# Side-chain replacements in a minibinder against MutT

The target was the 8-oxo-dGTP pyrophosphatase MutT (NUDIX family) from Acidocella aromatica.

Target sequence: MAVPLTEAELRRRLPPGFGHARLSAPRHKPAAVLVALEPERGVWLTRRAAAMPSHAGQVSFPGGKIEPQDDSPEAAALREAQEEIGLDPGCVEILGRMDDHVTLTGFHIAPVIGLVPKNVQLRAEPGEVEEIFCLSFEVLLDPALPRRRRAVMSGRELAFYIWPHRDHVIWGATGEMLRRLALRLRGEE

Starting binder: NEKYSEEFRKKKERKMIIEELKEIVKAIIEVLNNPDYSEEEKIERSQLLIEYYKAVLEILKQLQ

Structure prediction before any mutation:
């Protein structure tokens, strides 16, 4: 069954002022990603080309480093999405941001939530993106997902969240950001 | 076969966890080479990343 997260339903679950913590991480590389939601479908993700010098083959949101010319994290997310998947910035409505995500490996990520049109036309940038795909709201709303792997770090639980996608797995920072999105869409955060 | 399908899935998870271990090593090197960090910051950040490496390695062991 297709999950009926209409545009109206997405706006209800992601209301104005759903605001999140902004973190200070001055020694981390600032980055922004676009959490691109297509009503009645899901969230758009990319798989990094196998020839890339790092993170080859990894699944991520469209996004990248915030550059000096970017007026905001939102502007950076839109610029990167246009470059990587051909998404027209003029077609995206920014709803807000999820909590900043700071990785232990040196990134400070601003996740920007945007609505994209139904049946949006996208094109993978050759050489950077091997695949574009939409992770369905059915998966995001499945209470059995994501899978969790746990260890202890410095007396605290460290958890990785893993989402399935065909013959790939989604994990790491992307997996955690998808978990937080899923919790909000399910009404659990 | 369900047993082989589950083992294939674990193999993909182990592969991705190994890539994270590699990224942690790269991060340690990057910290040590960063001229903006004081020597104390290099030590502190490296110790944190080593603890992270150990935790990720433990997750990999769980998938054996």

Every structure and binding outcome here was computed, and none was measured.

## Aspartate at 16, tyrosine at 45

With aspartate in place of Met16 and tyrosine in place of Arg45, the binder was far less likely to bind than the starting design, by the model. Met16 had rested against target Trp171, whereas Arg45 only grazed the target. Aspartate plausibly suited that aromatic surface poorly, but the variant could not be placed reliably, and either replacement could have been responsible. The starting design remained the incumbent.

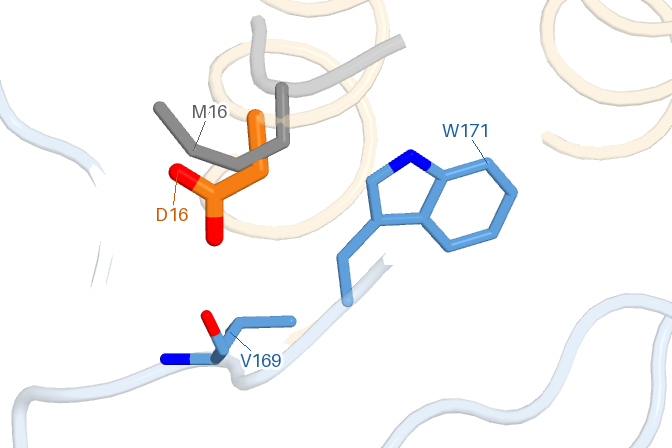
Aspartate in place of Met16 near target Val169 and Trp171, with the old side chain gray, the new one orange and target residues blue. In every panel, a dashed line is a polar contact in that particular model; the description keeps to bonds found in a majority of the models.

## Glutamine at 19

Glutamine in place of Glu19 left predicted binding about the same. Both side chains merely brushed target Gln58, and the amide's approach to target His55 and Ala56 was equally marginal. The incumbent stayed.

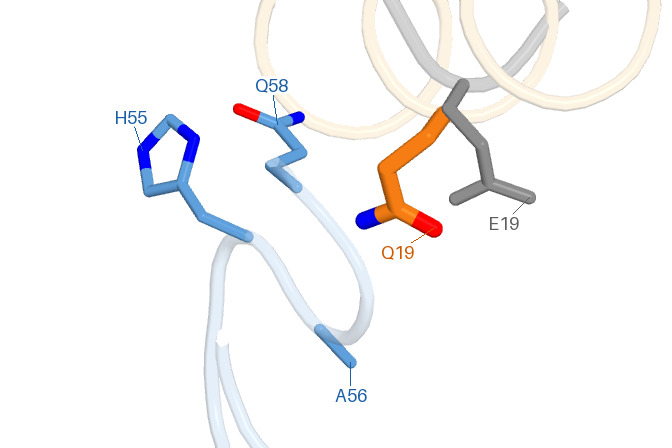
Glutamine in place of Glu19, with target His55, Ala56 and Gln58.

## Threonine at 13, leucine at 51

Predicted binding was weaker with threonine in place of Glu13 and leucine in place of Glu51. Glu13 had formed salt bridges with target Arg147 and Arg149 and lain against Ile162 and Val169; the shorter threonine kept only Val169. Position 51 still touched target Met153, but binder Leu48 and Tyr52 lost that contact. Losses on either helix may have mattered, and the variant was dropped.

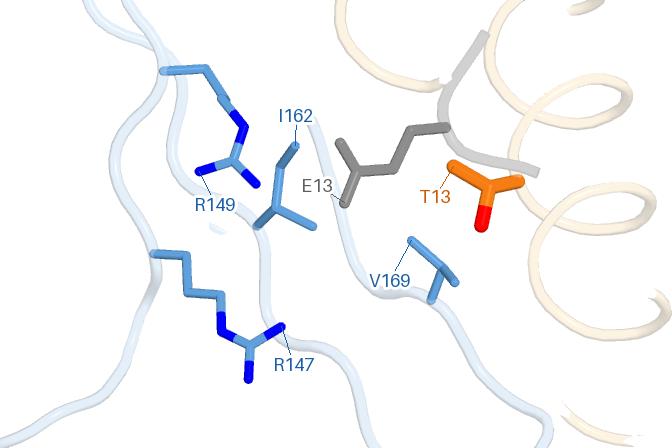
Threonine in place of Glu13, with target Arg147, Arg149, Ile162 and Val169.

## Leucine at 16, isoleucine at 48

A variant with leucine in place of Met16 and isoleucine in place of Leu48 was about as likely to bind as the incumbent, by the model. Leu16 kept target Trp171 and added Val169, while Ile48 only skimmed target Leu104 and Met153, where leucine had fitted closely. Gain and loss may have cancelled, and neither replacement was kept.

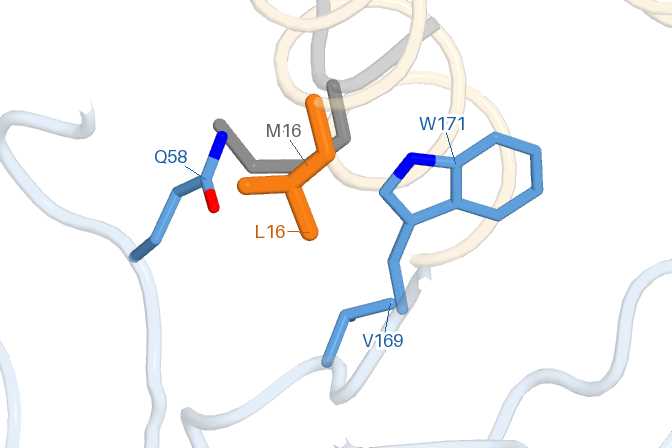
Leucine in place of Met16, with target Gln58, Val169 and Trp171.

## Aspartate at 23, phenylalanine at 52

Aspartate in place of Glu23 and phenylalanine in place of Tyr52 made little difference to predicted binding. Asp23 preserved the hydrogen bond to target His55 and added one to target Gln58. Phe52 covered the same hydrophobic patch as tyrosine (target Leu104, Met153, Leu158 and Phe160), suggesting that the hydroxyl was dispensable. The incumbent stood.

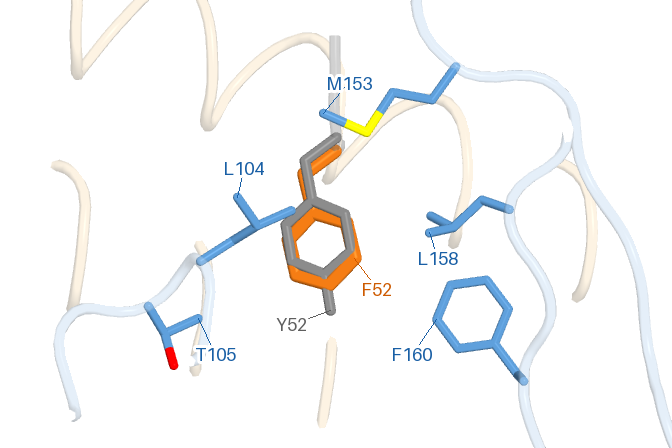
Phenylalanine in place of Tyr52, with target Leu104, Thr105, Met153, Leu158 and Phe160.

## Tyrosine at 13, leucine at 17

Tyrosine in place of Glu13, together with leucine in place of Ile17, weakened predicted binding. Tyr13 retained target Ile162 and Val169 but gave up the salt bridges without finding a new partner, a possible cause of the decline. Leu17 met target Trp171 as isoleucine had, while binder Tyr52 lost target Met153. Both replacements were discarded.

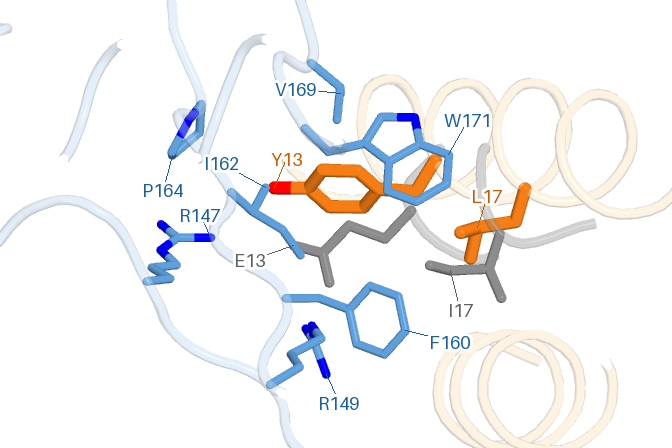
Tyrosine in place of Glu13 and leucine in place of Ile17, with target Arg147, Arg149, Phe160, Ile162, Pro164, Val169 and Trp171.

## Phenylalanine at 13, glutamine at 58

Phenylalanine in place of Glu13, together with glutamine in place of Glu58, strengthened predicted binding. Phe13 also gave up the salt bridges, but it reached target Trp171 as well as Ile162 and Val169. Binder Gln58 stayed against target Ala151 and gained a hydrogen bond to the backbone of Val152. Elsewhere, binder Arg9 left the like-charged target Arg147 and bonded to the backbone of Arg166. Either replacement could have helped, and this variant became the incumbent.

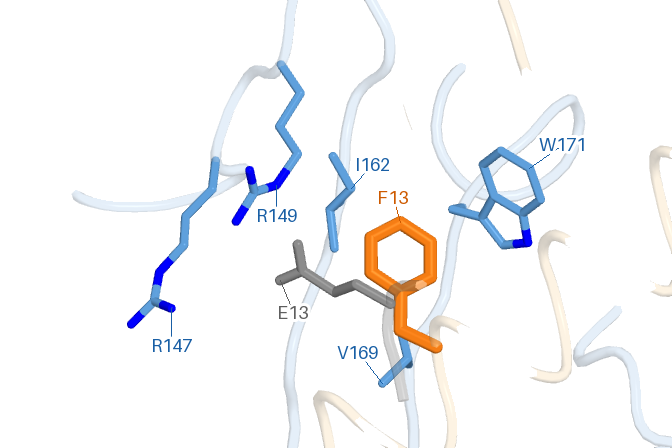
Phenylalanine in place of Glu13, with target Arg147, Arg149, Ile162, Val169 and Trp171.

## Tyrosine at 13

With tyrosine in place of Phe13, the variant was less likely to bind than the new incumbent, by the model. The ring still lay against target Ile162 and Val169 but lost Trp171. Only a hydroxyl had been added, so that polar group probably fitted poorly in this largely nonpolar site. Phe13 was retained.

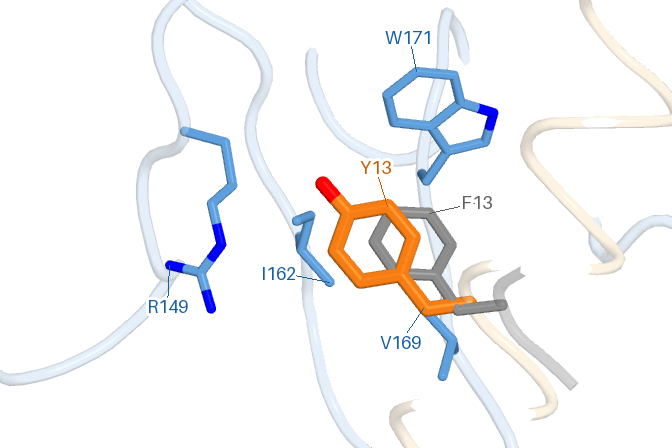
Tyrosine in place of Phe13, with target Arg149, Ile162, Val169 and Trp171.

## Glutamine at 27, isoleucine at 62

Glutamine in place of Ala27 and isoleucine in place of Gln62 made predicted binding far weaker. Ala27 had sat against target Thr105, and Gln62 had hydrogen-bonded to target Arg149 and the backbone of Arg150. Glutamine may have crowded the first site, and isoleucine's side chain cannot form those bonds, but no dependable structure emerged to check either idea. The incumbent was unchanged.

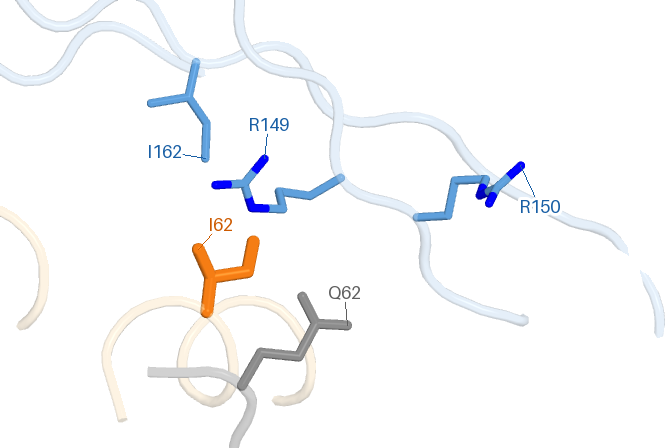
Isoleucine in place of Gln62, with target Arg149, Arg150 and Ile162.

## Methionine at 9

With methionine in place of Arg9, predicted binding held roughly level. Arginine had lain along target Pro164, Arg166 and Val169, with a hydrogen bond to the Arg166 backbone; methionine touched Arg166 and Asp167. The positive charge thus seemed inessential, though the replacement was not adopted.

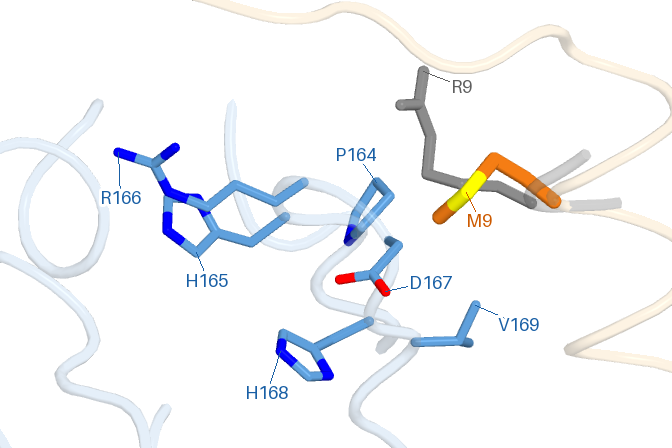
Methionine in place of Arg9, with the target stretch from Pro164 to Val169.

## Isoleucine at 52

Isoleucine in place of Tyr52 left the binder far less likely to bind, by the model. Tyrosine had spanned target Leu104, Met153, Leu158 and Phe160, and the variant had no trustworthy placement. Since phenylalanine had been tolerated, the likely problem was that a short, branched side chain could not cover this patch as a ring did. Tyr52 stayed.

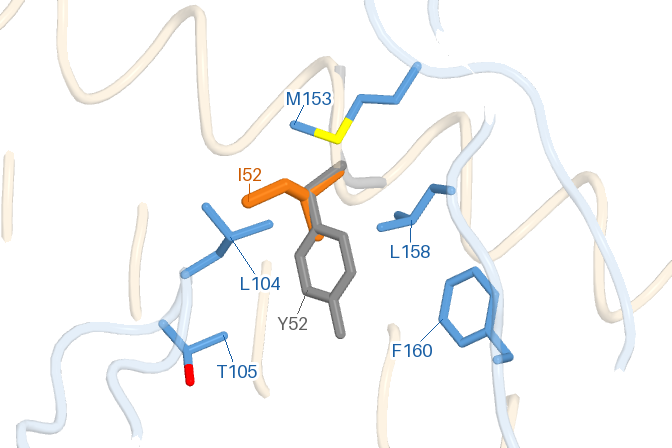
Isoleucine in place of Tyr52, overlaid on the earlier design's pose, with target Leu104, Thr105, Met153, Leu158 and Phe160.

## Tyrosine at 9, glutamine at 19

A variant with tyrosine in place of Arg9 and glutamine in place of Glu19 was more likely to bind, by the model. Tyr9 reproduced arginine's contacts, Gln19 remained at the fringe, and binder Lys12 and Leu63 settled against target Val169 and Arg149, respectively. An uncharged ring may suit this arginine-rich part of the target. However, Gln19 had been neutral only in the starting design, so tyrosine could not take sole credit. Both entered the incumbent.

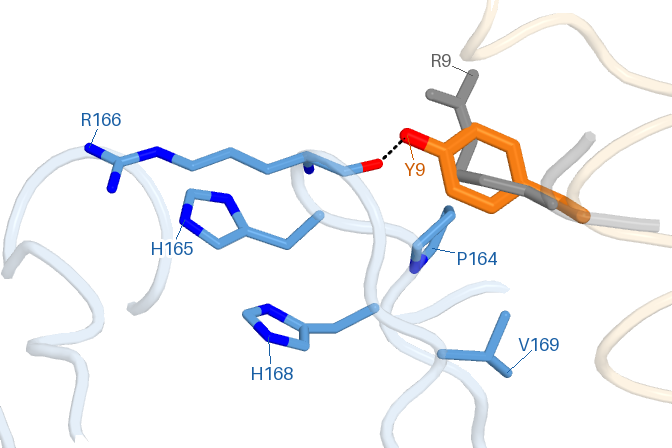
Tyrosine in place of Arg9, with target Pro164, His165, Arg166, His168 and Val169.

## Histidine at 26, methionine at 56

Histidine in place of Lys26 and methionine in place of Val56 brought no clear change in predicted binding. Lys26 had scarcely reached target Ser54, and histidine found no lasting partner. Met56 kept target Phe160 and added Trp171, but binder Tyr52 lost target Leu158, perhaps offsetting the gain. The variant was set aside.

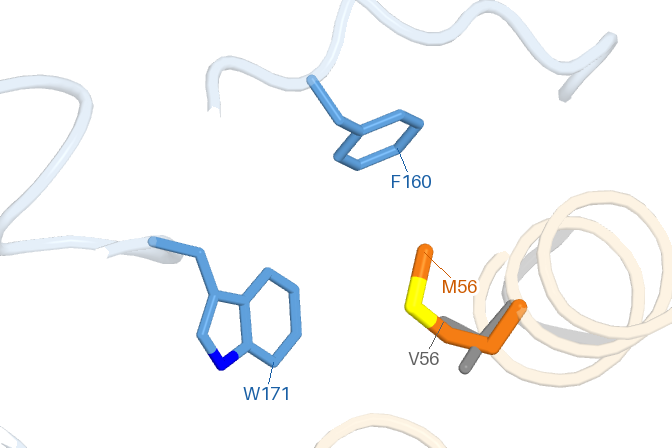
Methionine in place of Val56, with target Phe160 and Trp171.

## Phenylalanine at 16

With phenylalanine in place of Met16, predicted binding was stronger. The ring kept methionine's contacts with target Val169 and Trp171 and extended to target Gly57 and Gln58. Binder Gln19, a helical turn away, now hydrogen-bonded to target Gln58 and the backbone of Ala56. The broad, rigid ring appeared to bridge these target segments and may have helped seat its neighbour. This variant became the incumbent.

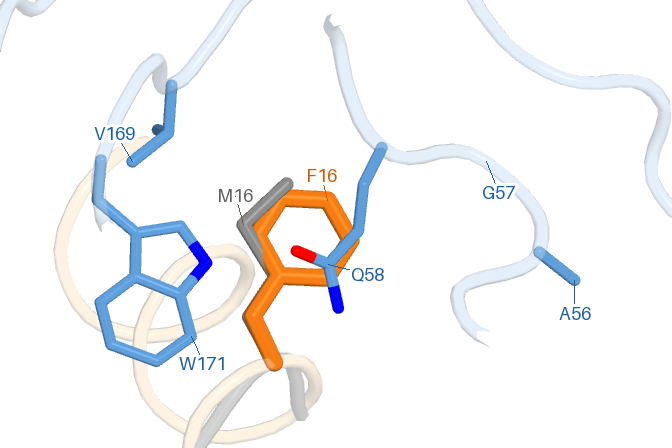
Phenylalanine in place of Met16, with target Ala56, Gly57, Gln58, Val169 and Trp171.

## Threonine at 5

Threonine in place of Ser5 left predicted binding essentially unchanged. Neither residue made a persistent target contact from this binder loop, and serine was kept.

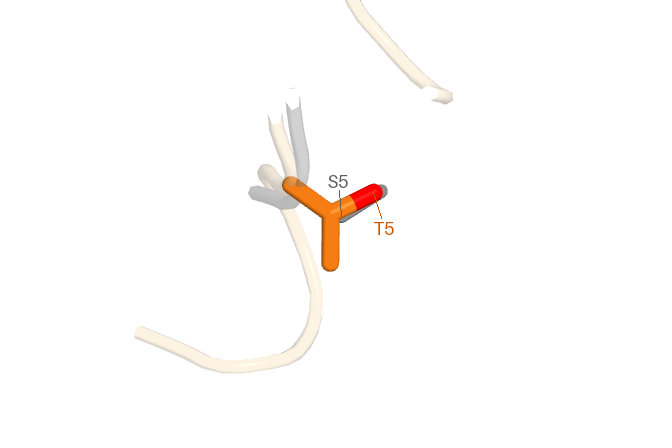
Threonine in place of Ser5, with no target residue close enough to be drawn.

## The final design

The best design overall carried Tyr9, Phe13, Phe16, Gln19 and Gln58, and its predicted binding was far stronger than the starting design's.

Final binder: NEKYSEEFYKKKFRKFIIQELKEIVKAIIEVLNNPDYSEEEKIERSQLLIEYYKAVLQILKQLQ

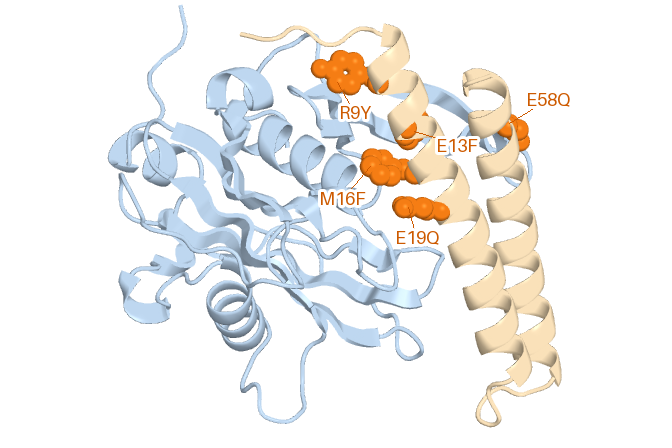
The final complex, with the target pale blue, the binder pale orange and side chains that differ from the start as orange spheres.

## What this target wants from a binder

On the binder's first helix, the predictions favored phenylalanine at 13 and 16 against target Val169 and Trp171, with Ile17 alongside. Tyr9 and Gln19 were favored as a pair, flanking that hydrophobic core with hydrogen bonds in the final design.

On the second helix, they favored an aromatic ring at 52 over target Leu104, Met153, Leu158 and Phe160. Binder glutamines at 58 and 62 bonded to the target's backbone, while binder Glu30 and Glu41, never varied, formed salt bridges with target Lys29 and Arg27.

The predictions argued most directly against tyrosine at 13 and isoleucine at 52. Threonine at 13, aspartate at 16, glutamine at 27 and isoleucine at 62 were also suspect, though each was tried only alongside another replacement.